A minibinder against a Bacillales dUTP diphosphatase

At the heart of this site sat a tyrosine, offering a binder both a ring to lean on and a hydroxyl to hydrogen-bond with. It belonged to a strand of our target, dUTP diphosphatase from Bacillales, and facing it was a helical minibinder of 65 residues.

The target: MKVKKLHPDAVIPQYAKPGDSGFDLVAVEDVYMPAGETCKIPIGLAFEIPEGYEMQIRPRSGMTSKTKIRVQLGTIDSGYRGEVSVIADNIAKMASYYVHKGERIAQGVIAPVVKVEFEEVEELSTTERGSGGFGHTGY

The starting binder: GYYAHLDALLAQGATLDEVMALSRRFARYAPDDAADPGEYSVEEILSRMDADDLAFYERLVRRIQ

This is the structural model for those sequences.
Amino acid sequence: MKVKKLHPDAVIPQYAKPGDSGFDLVAVEDVYMPAGETCKIPIGLAFEIPEGYEMQIRPRSGMTSKTKIRVQLGTIDSGYRGEVSVIADNIAKMASYYVHKGERIAQGVIAPVVKVEFEEVEELSTTERGSGGFGHTGY
Amino acid sequence: GYYAHLDALLAQGATLDEVMALSRRFARYAPDDAADPGEYSVEEILSRMDADDLAFYERLVRRIQ
């Protein structure tokens, strides 16, 4: 997948281990995150995501288990050519968090996207629900 | 922990750039396996800091007093 540095200090993503579904997203600059605040952490990269795919921004389990930082799930469309940033909350009541340049603060996941056309209907088809249930509709 | 100490230095007049630089120096002496990195003891970090990092810290503290 084509990737462009928008800042000289940006880090090209890597999958850390064989079989990893996500690649590390690295902060391109220091970010001060006051307690209770939602902050934007720039990555300094732009991506050419293939048609029919999206990039998902997801938390890293180590960061989520060890800190009060909560990465918001993000969706990046295949047509987006702008800078990628990570949006995160500091859910601590009193303590700030100090994001350092070069810190791995999230992960990116490339996933296929299925688009559908919607047809409005008054009725839906019935299905055999519950593997052995037959056709009782109740509250 | 040392993140709370950094917050106190900001409140006392340290600049954000100074506090971010100090945070980076403190992180070198905190264990990687700490349950919460920012909660690691300031006193332990100061006891472990090398002379250059300690001089940076002491100069900052002296300036803002």

Every structure and outcome here was computed, and none was tested by experiment. That tyrosine was the target's Tyr98, with Tyr32, Ser96, His100 and the acidic Asp30 nearby. Each swap was made in the binder, on the running best, which changed only when a mutant beat it.

1. We began with Asp7Tyr in the first helix, where the aspartate hydrogen-bonded to the target's Tyr98 and to Ser96, backbone included. In silico, affinity declined relative to the running best. The mutant could not be placed reliably, but a bulky ring probably could not reproduce the bonds of a compact carboxylate.

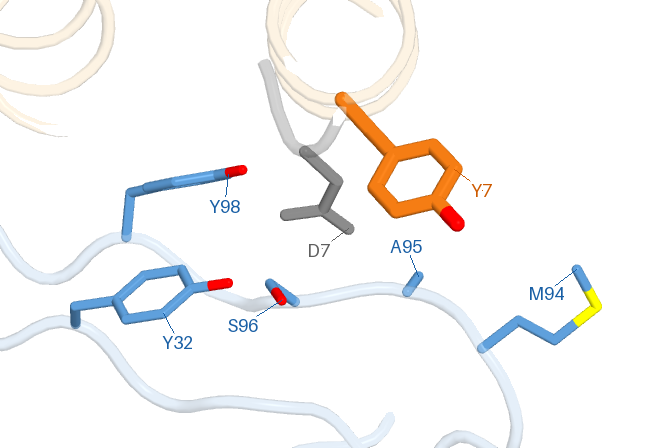
Asp7Tyr beside the target's Ser96 and Tyr98, with the old side chain gray, the new one orange and target residues blue. These views use one predicted model apiece and draw its polar contacts as dashes; the discussion ignores those that don't recur across predictions.

2. Tyr3Thr/Leu6Ala shrank two first-helix residues that rested against the target's Tyr98, with Tyr3 also reaching Tyr97. This mutant was predicted to be the weaker binder, and its position on the target was uncertain. Less cover for Tyr98 was a plausible cause, though neither swap could be blamed alone.

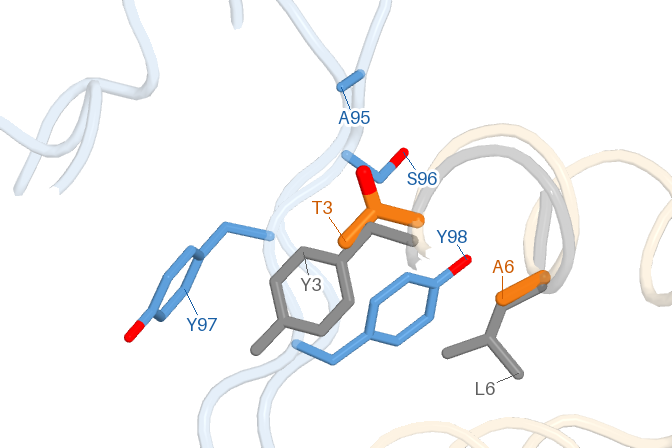
Tyr3Thr/Leu6Ala near the target's Tyr97 and Tyr98.

3. Ser23Lys took us to the second helix, where the serine nestled against the target's Tyr98 and His100 and hydrogen-bonded to the histidine. Here was the prediction: it bound worse. No dependable arrangement emerged, and I would infer that a long, charged chain fitted poorly where a small hydroxyl had sat.

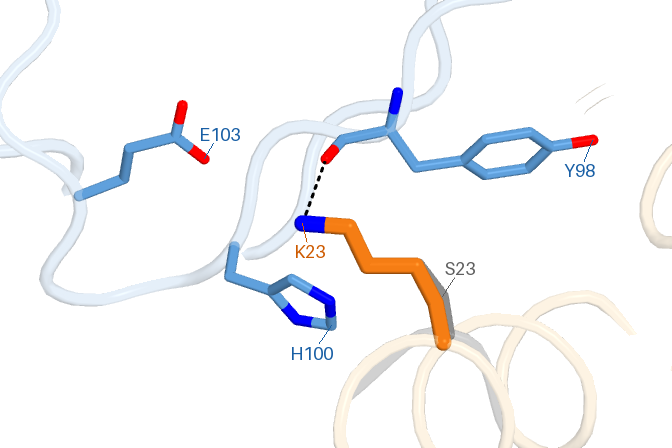
Ser23Lys with the target's Tyr98, His100 and Glu103.

4. Leu6Trp enlarged a residue lying against the target's Tyr98. Following this swap, the modelled complex showed essentially unchanged binding, so we kept leucine. Tryptophan still met Tyr98, and the binder's Ala35 and Asp36 picked up the target's Lys66 and Thr67, while its Ser23 stopped packing against His100. Those gains and losses may have cancelled.

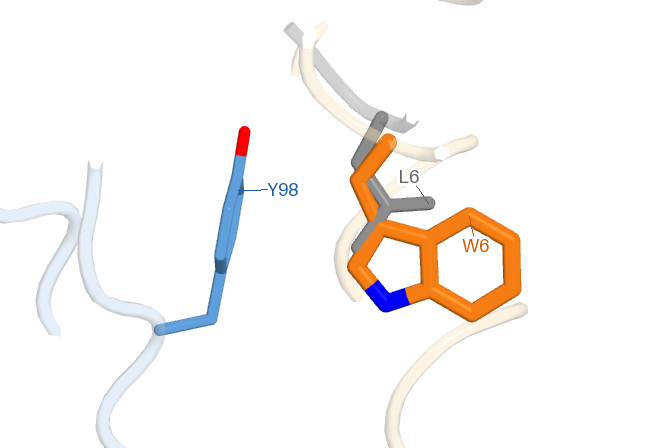
Leu6Trp beside the target's Tyr98.

5. Asp7Gly/Ser23Leu replaced both the aspartate bonded to the target's Ser96 and Tyr98 and the serine bonded to its His100. Computed affinity fell below that of the running best, and the binder's placement was unclear. Neither new residue had a side chain capable of hydrogen bonding, which offered a likely explanation for the pair.

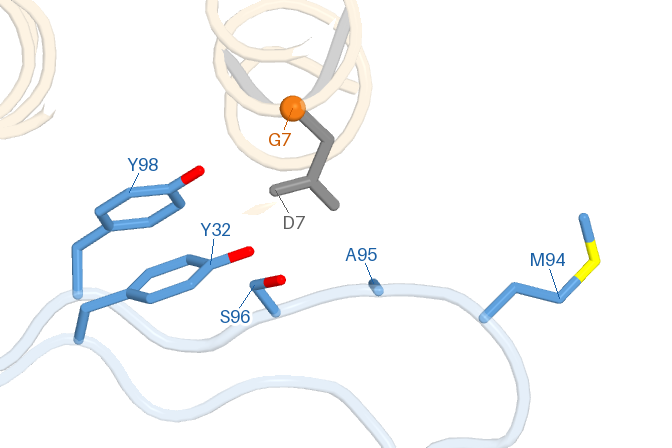
Asp7Gly, with the mutant laid onto the earlier design's pose, near the target's Ser96 and Tyr98.

6. Met20Arg/Arg24Lys changed two second-helix residues. The methionine lay against the target's Asp30 and Tyr98, and the arginine formed a salt bridge with Asp30. The mutant came out as the weaker binder in the prediction, with no trustworthy geometry. A charge beside the ring may have been costly, or lysine may have bridged less well.

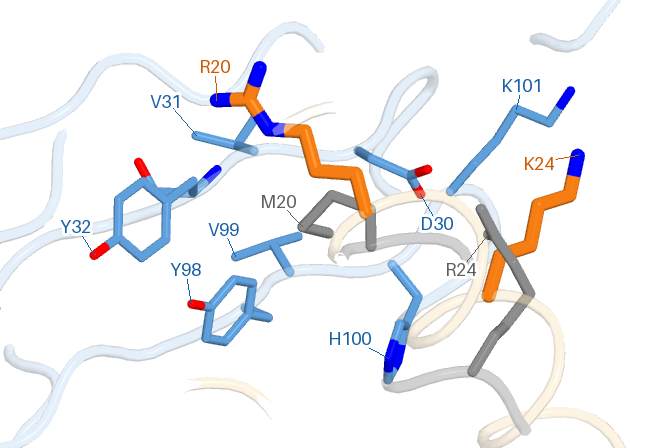
Met20Arg/Arg24Lys facing the target's Asp30, Tyr32, Tyr98 and His100.

7. Tyr3Leu/Ala27Arg replaced the tyrosine touching the target's Tyr97 and Tyr98, plus a second-helix alanine that only grazed His100. This one was expected to bind better, and it became the running best. Leu3 retained only Tyr98, while Arg27 hydrogen-bonded to the target's Tyr97 and Tyr98 backbone and made a salt bridge with Glu103. The binder's Asp7, Arg24 and Asp32 also gained contacts, with the target's Ser96, His100 and Lys66 respectively. Arginine's reach made an attractive explanation, but neither swap was tested separately.

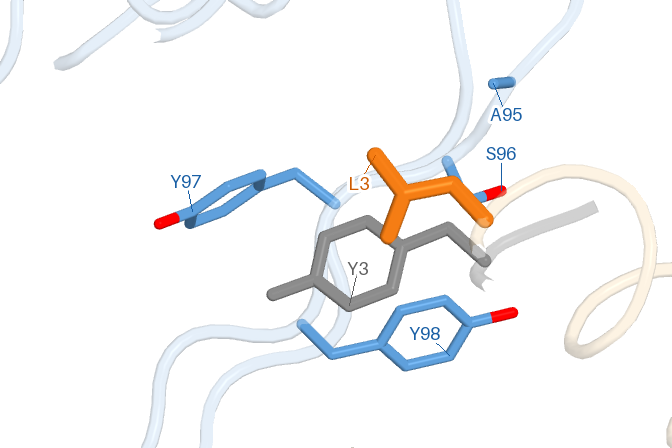
Tyr3Leu near the target's Tyr97 and Tyr98.

8. Asp7Asn turned the carboxylate bonded to the target's Ser96 and Tyr98 into an amide. Predicted binding was severely impaired, and no convincing complex formed. Asparagine is nearly the same size, so the position probably needed the negative charge, or two oxygens that could both accept hydrogen bonds.

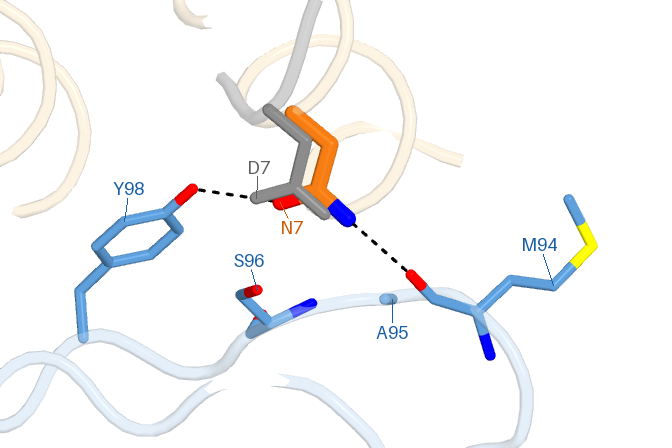
Asp7Asn beside the target's Ser96 and Tyr98.

9. Ser23Pro replaced the serine that touched the target's Tyr98 and bonded to its His100. In silico, affinity dropped sharply, and the binder's position was unresolved. Proline lacks both the hydroxyl and the backbone hydrogen a helix relies on, so it may have cost a bond and distorted the second helix too.

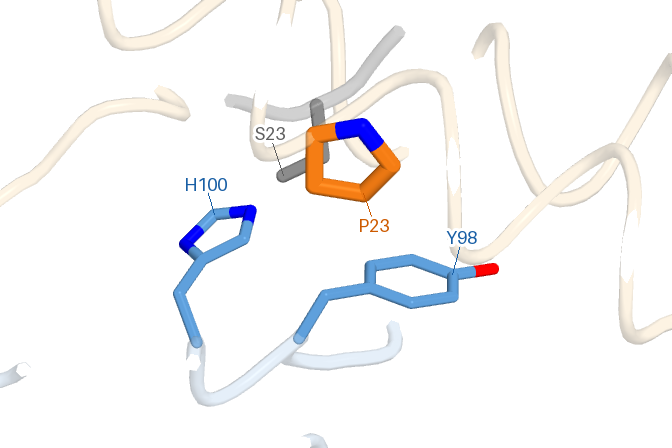
Ser23Pro with the target's Tyr98 and His100.

10. Leu6Val/Leu10Val shortened the first-helix leucines that met the target's Tyr98 and Tyr32, respectively. The mutant was predicted to be by far the weaker binder and could not be positioned with confidence. Valine reaches less far and suits helices less well, and either effect could have mattered at either position.

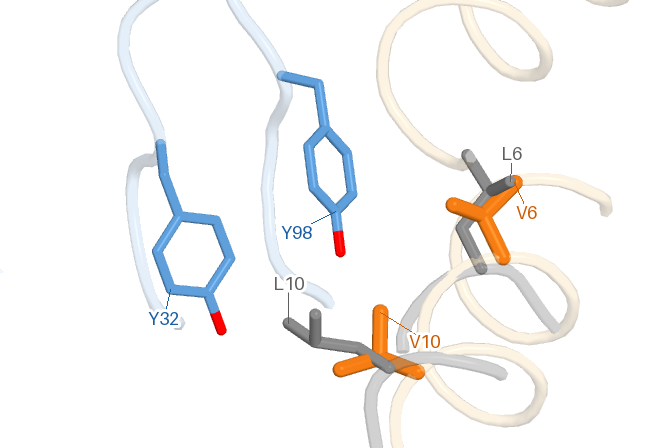
Leu6Val/Leu10Val facing the target's Tyr32 and Tyr98.

11. Arg24Gln neutralized the arginine that bridged to the target's Asp30 and by then also engaged His100 and the Lys101 backbone. By the prediction, it bound worse. Glutamine kept only the packing against His100, suggesting that arginine's charge and hydrogen bonds had been contributing.

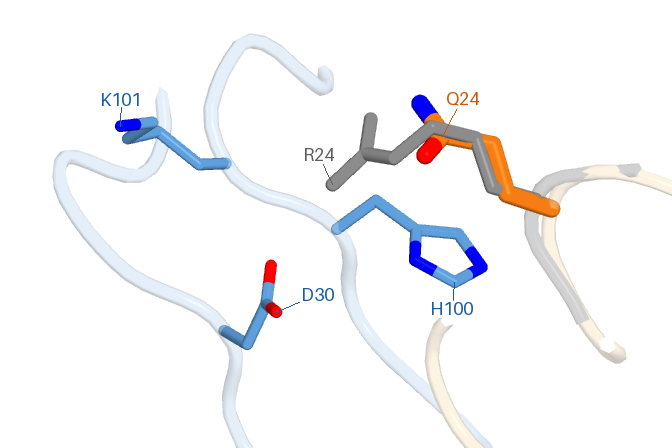
Arg24Gln among the target's Asp30, His100 and Lys101.

12. Ala4Ser/Arg24Val changed a first-helix alanine that brushed the target's Ala95, along with that same bridging arginine. The modelled complex showed impaired binding. Ser4 remained marginal, Val24 touched only the target's His100, and the binder's Arg27 lost its bond to Tyr97. The missing salt bridge fitted the glutamine result, although the serine could have played a part.

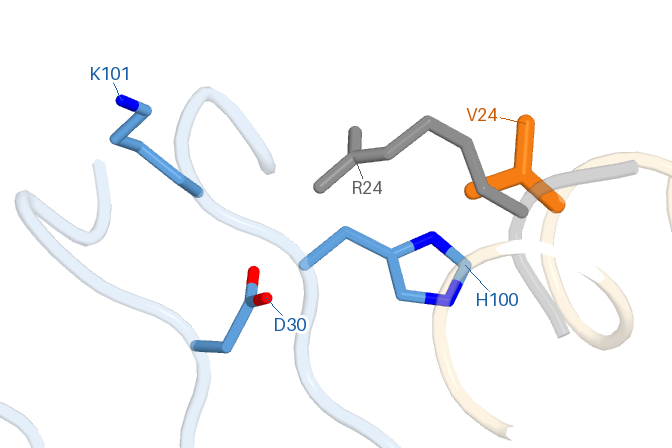
Arg24Val with the target's Asp30, His100 and Lys101.

13. Leu6Tyr put a ring in place of the leucine against the target's Tyr98. Computed affinity declined. Tyr6 still met Tyr98 and the binder's Leu16 joined it, but the binder's Leu3, Asp7 and Met20 lost packing with Tyr98, Ser96 and Tyr32, respectively. Since the larger tryptophan had been tolerated earlier, I would suspect disturbed neighbours more than sheer size.

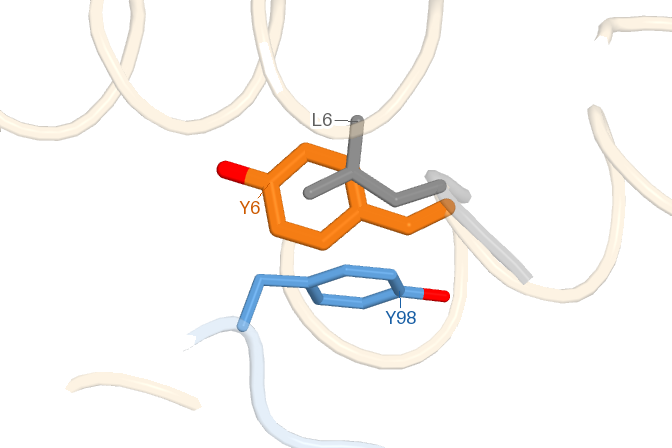
Leu6Tyr beside the target's Tyr98.

14. Met20Phe replaced the methionine that now spanned the target's Asp30, Val31, Tyr32 and Tyr98. This mutant was predicted to be the stronger binder, and we carried it forward. Phenylalanine held all those partners and added His100, although the binder's Ser23 slipped off Tyr98 and its Arg24 lost a backbone bond to His100. A broad, rigid ring probably filled this aromatic patch better than a flexible chain.

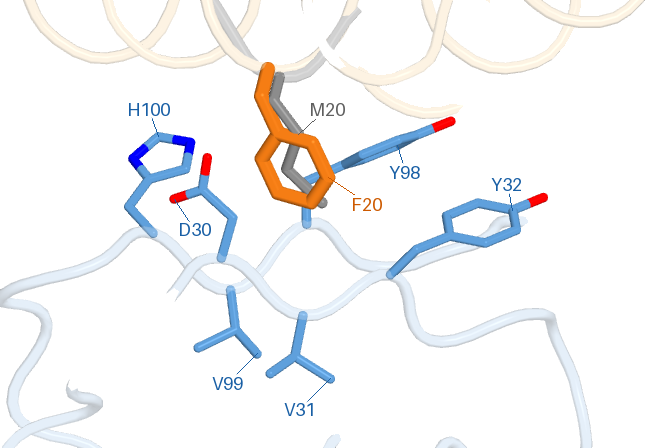
Met20Phe against the target's Asp30, Val31, Tyr32, Tyr98 and His100.

15. Ala4Met/Ala35Pro changed one alanine that now had no consistent partner and another, in a loop, that skimmed the target's Ser65. The prediction was that it bound better, so it took over as the running best. Met4 settled against the target's Met94 and Ala95, while Pro35 only brushed Ser65 and Lys66. Added hydrophobic contact, a stiffer loop, or both could have been responsible.

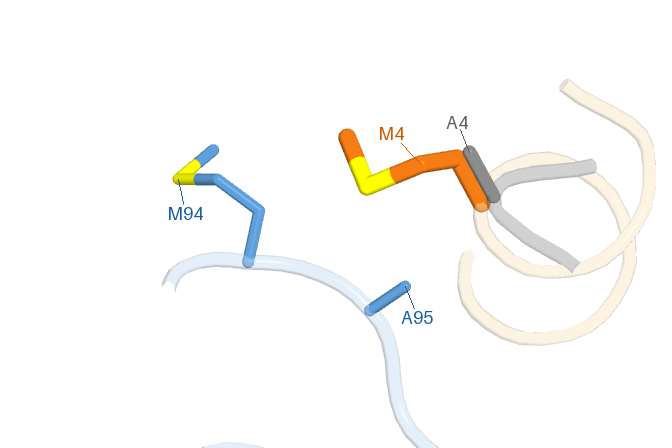
Ala4Met beside the target's Met94 and Ala95.

16. Asp52Glu lengthened a fourth-helix residue with no lasting hold on the target. Predicted binding was about unchanged, and we left the swap behind. Glutamate found no partner either, as one might expect away from the interface. The binder's Leu10 gained contact with the target's Tyr98, without evident benefit.

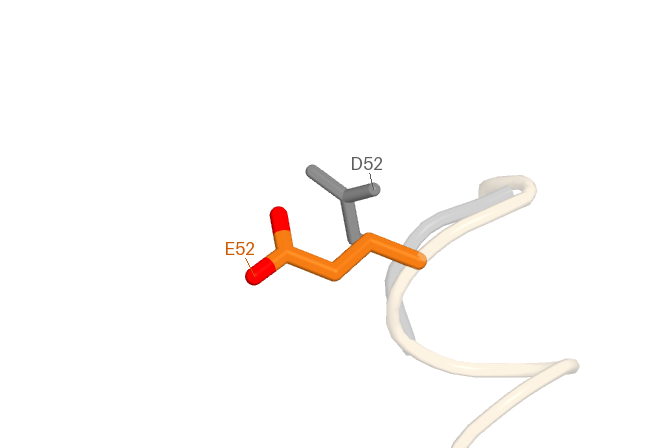
Asp52Glu, with no target residue close enough to be drawn.

17. Ser23Gly/Arg24Asp replaced the serine bonded to the target's His100 and the arginine paired with its Asp30. In silico, affinity fell steeply. Gly23 hardly reached His100, and Asp24 kept only packing against it. The binder's Phe20 gained the target's Val99, but its Arg27 lost both the Tyr98 backbone and Glu103. Repulsion from Asp30 and glycine's loosening of the helix were both plausible causes.

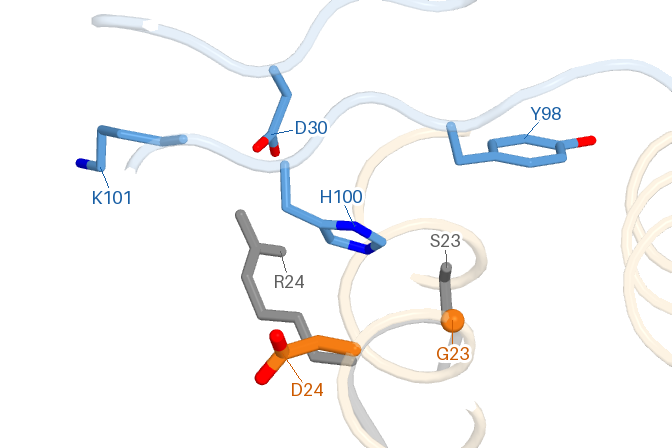
Ser23Gly/Arg24Asp near the target's Asp30, Tyr98, His100 and Lys101.

The overall best was therefore the fifteenth mutant, carrying Tyr3Leu/Ala4Met/Met20Phe/Ala27Arg/Ala35Pro. It was predicted to bind far better than the starting design, through a confidently modelled interface.

Its sequence: GYLMHLDALLAQGATLDEVFALSRRFRRYAPDDAPDPGEYSVEEILSRMDADDLAFYERLVRRIQ

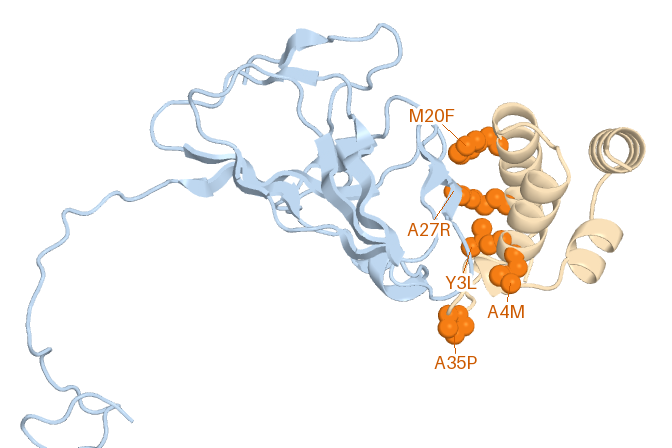
The whole final complex, with the target pale blue, the binder pale orange and side chains that differ from the start as orange spheres.

So what did this target want? The predictions favored hydrophobic cover for its Tyr98 and Tyr32, supplied by the binder's leucines at 3, 6, 10 and 16, valine at 19 and, most clearly, phenylalanine at 20. Alongside that, they favored specific polar partners: aspartate at 7 for the target's Ser96 and Tyr98, a small serine at 23 for His100, and arginine at 24 for Asp30. Arginine at 27, reaching the target's Glu103, and methionine at 4, against its Met94, also looked useful, though each arrived with a second swap, as did Leu3 and Pro35.

The predictions argued against replacing the binder's Asp7, even with asparagine, against lysine or proline at 23, against tyrosine at 6, and against giving up the positive charge at 24. Paired swaps also cautioned against shrinking the hydrophobic residues of the first helix or putting a charge at 20.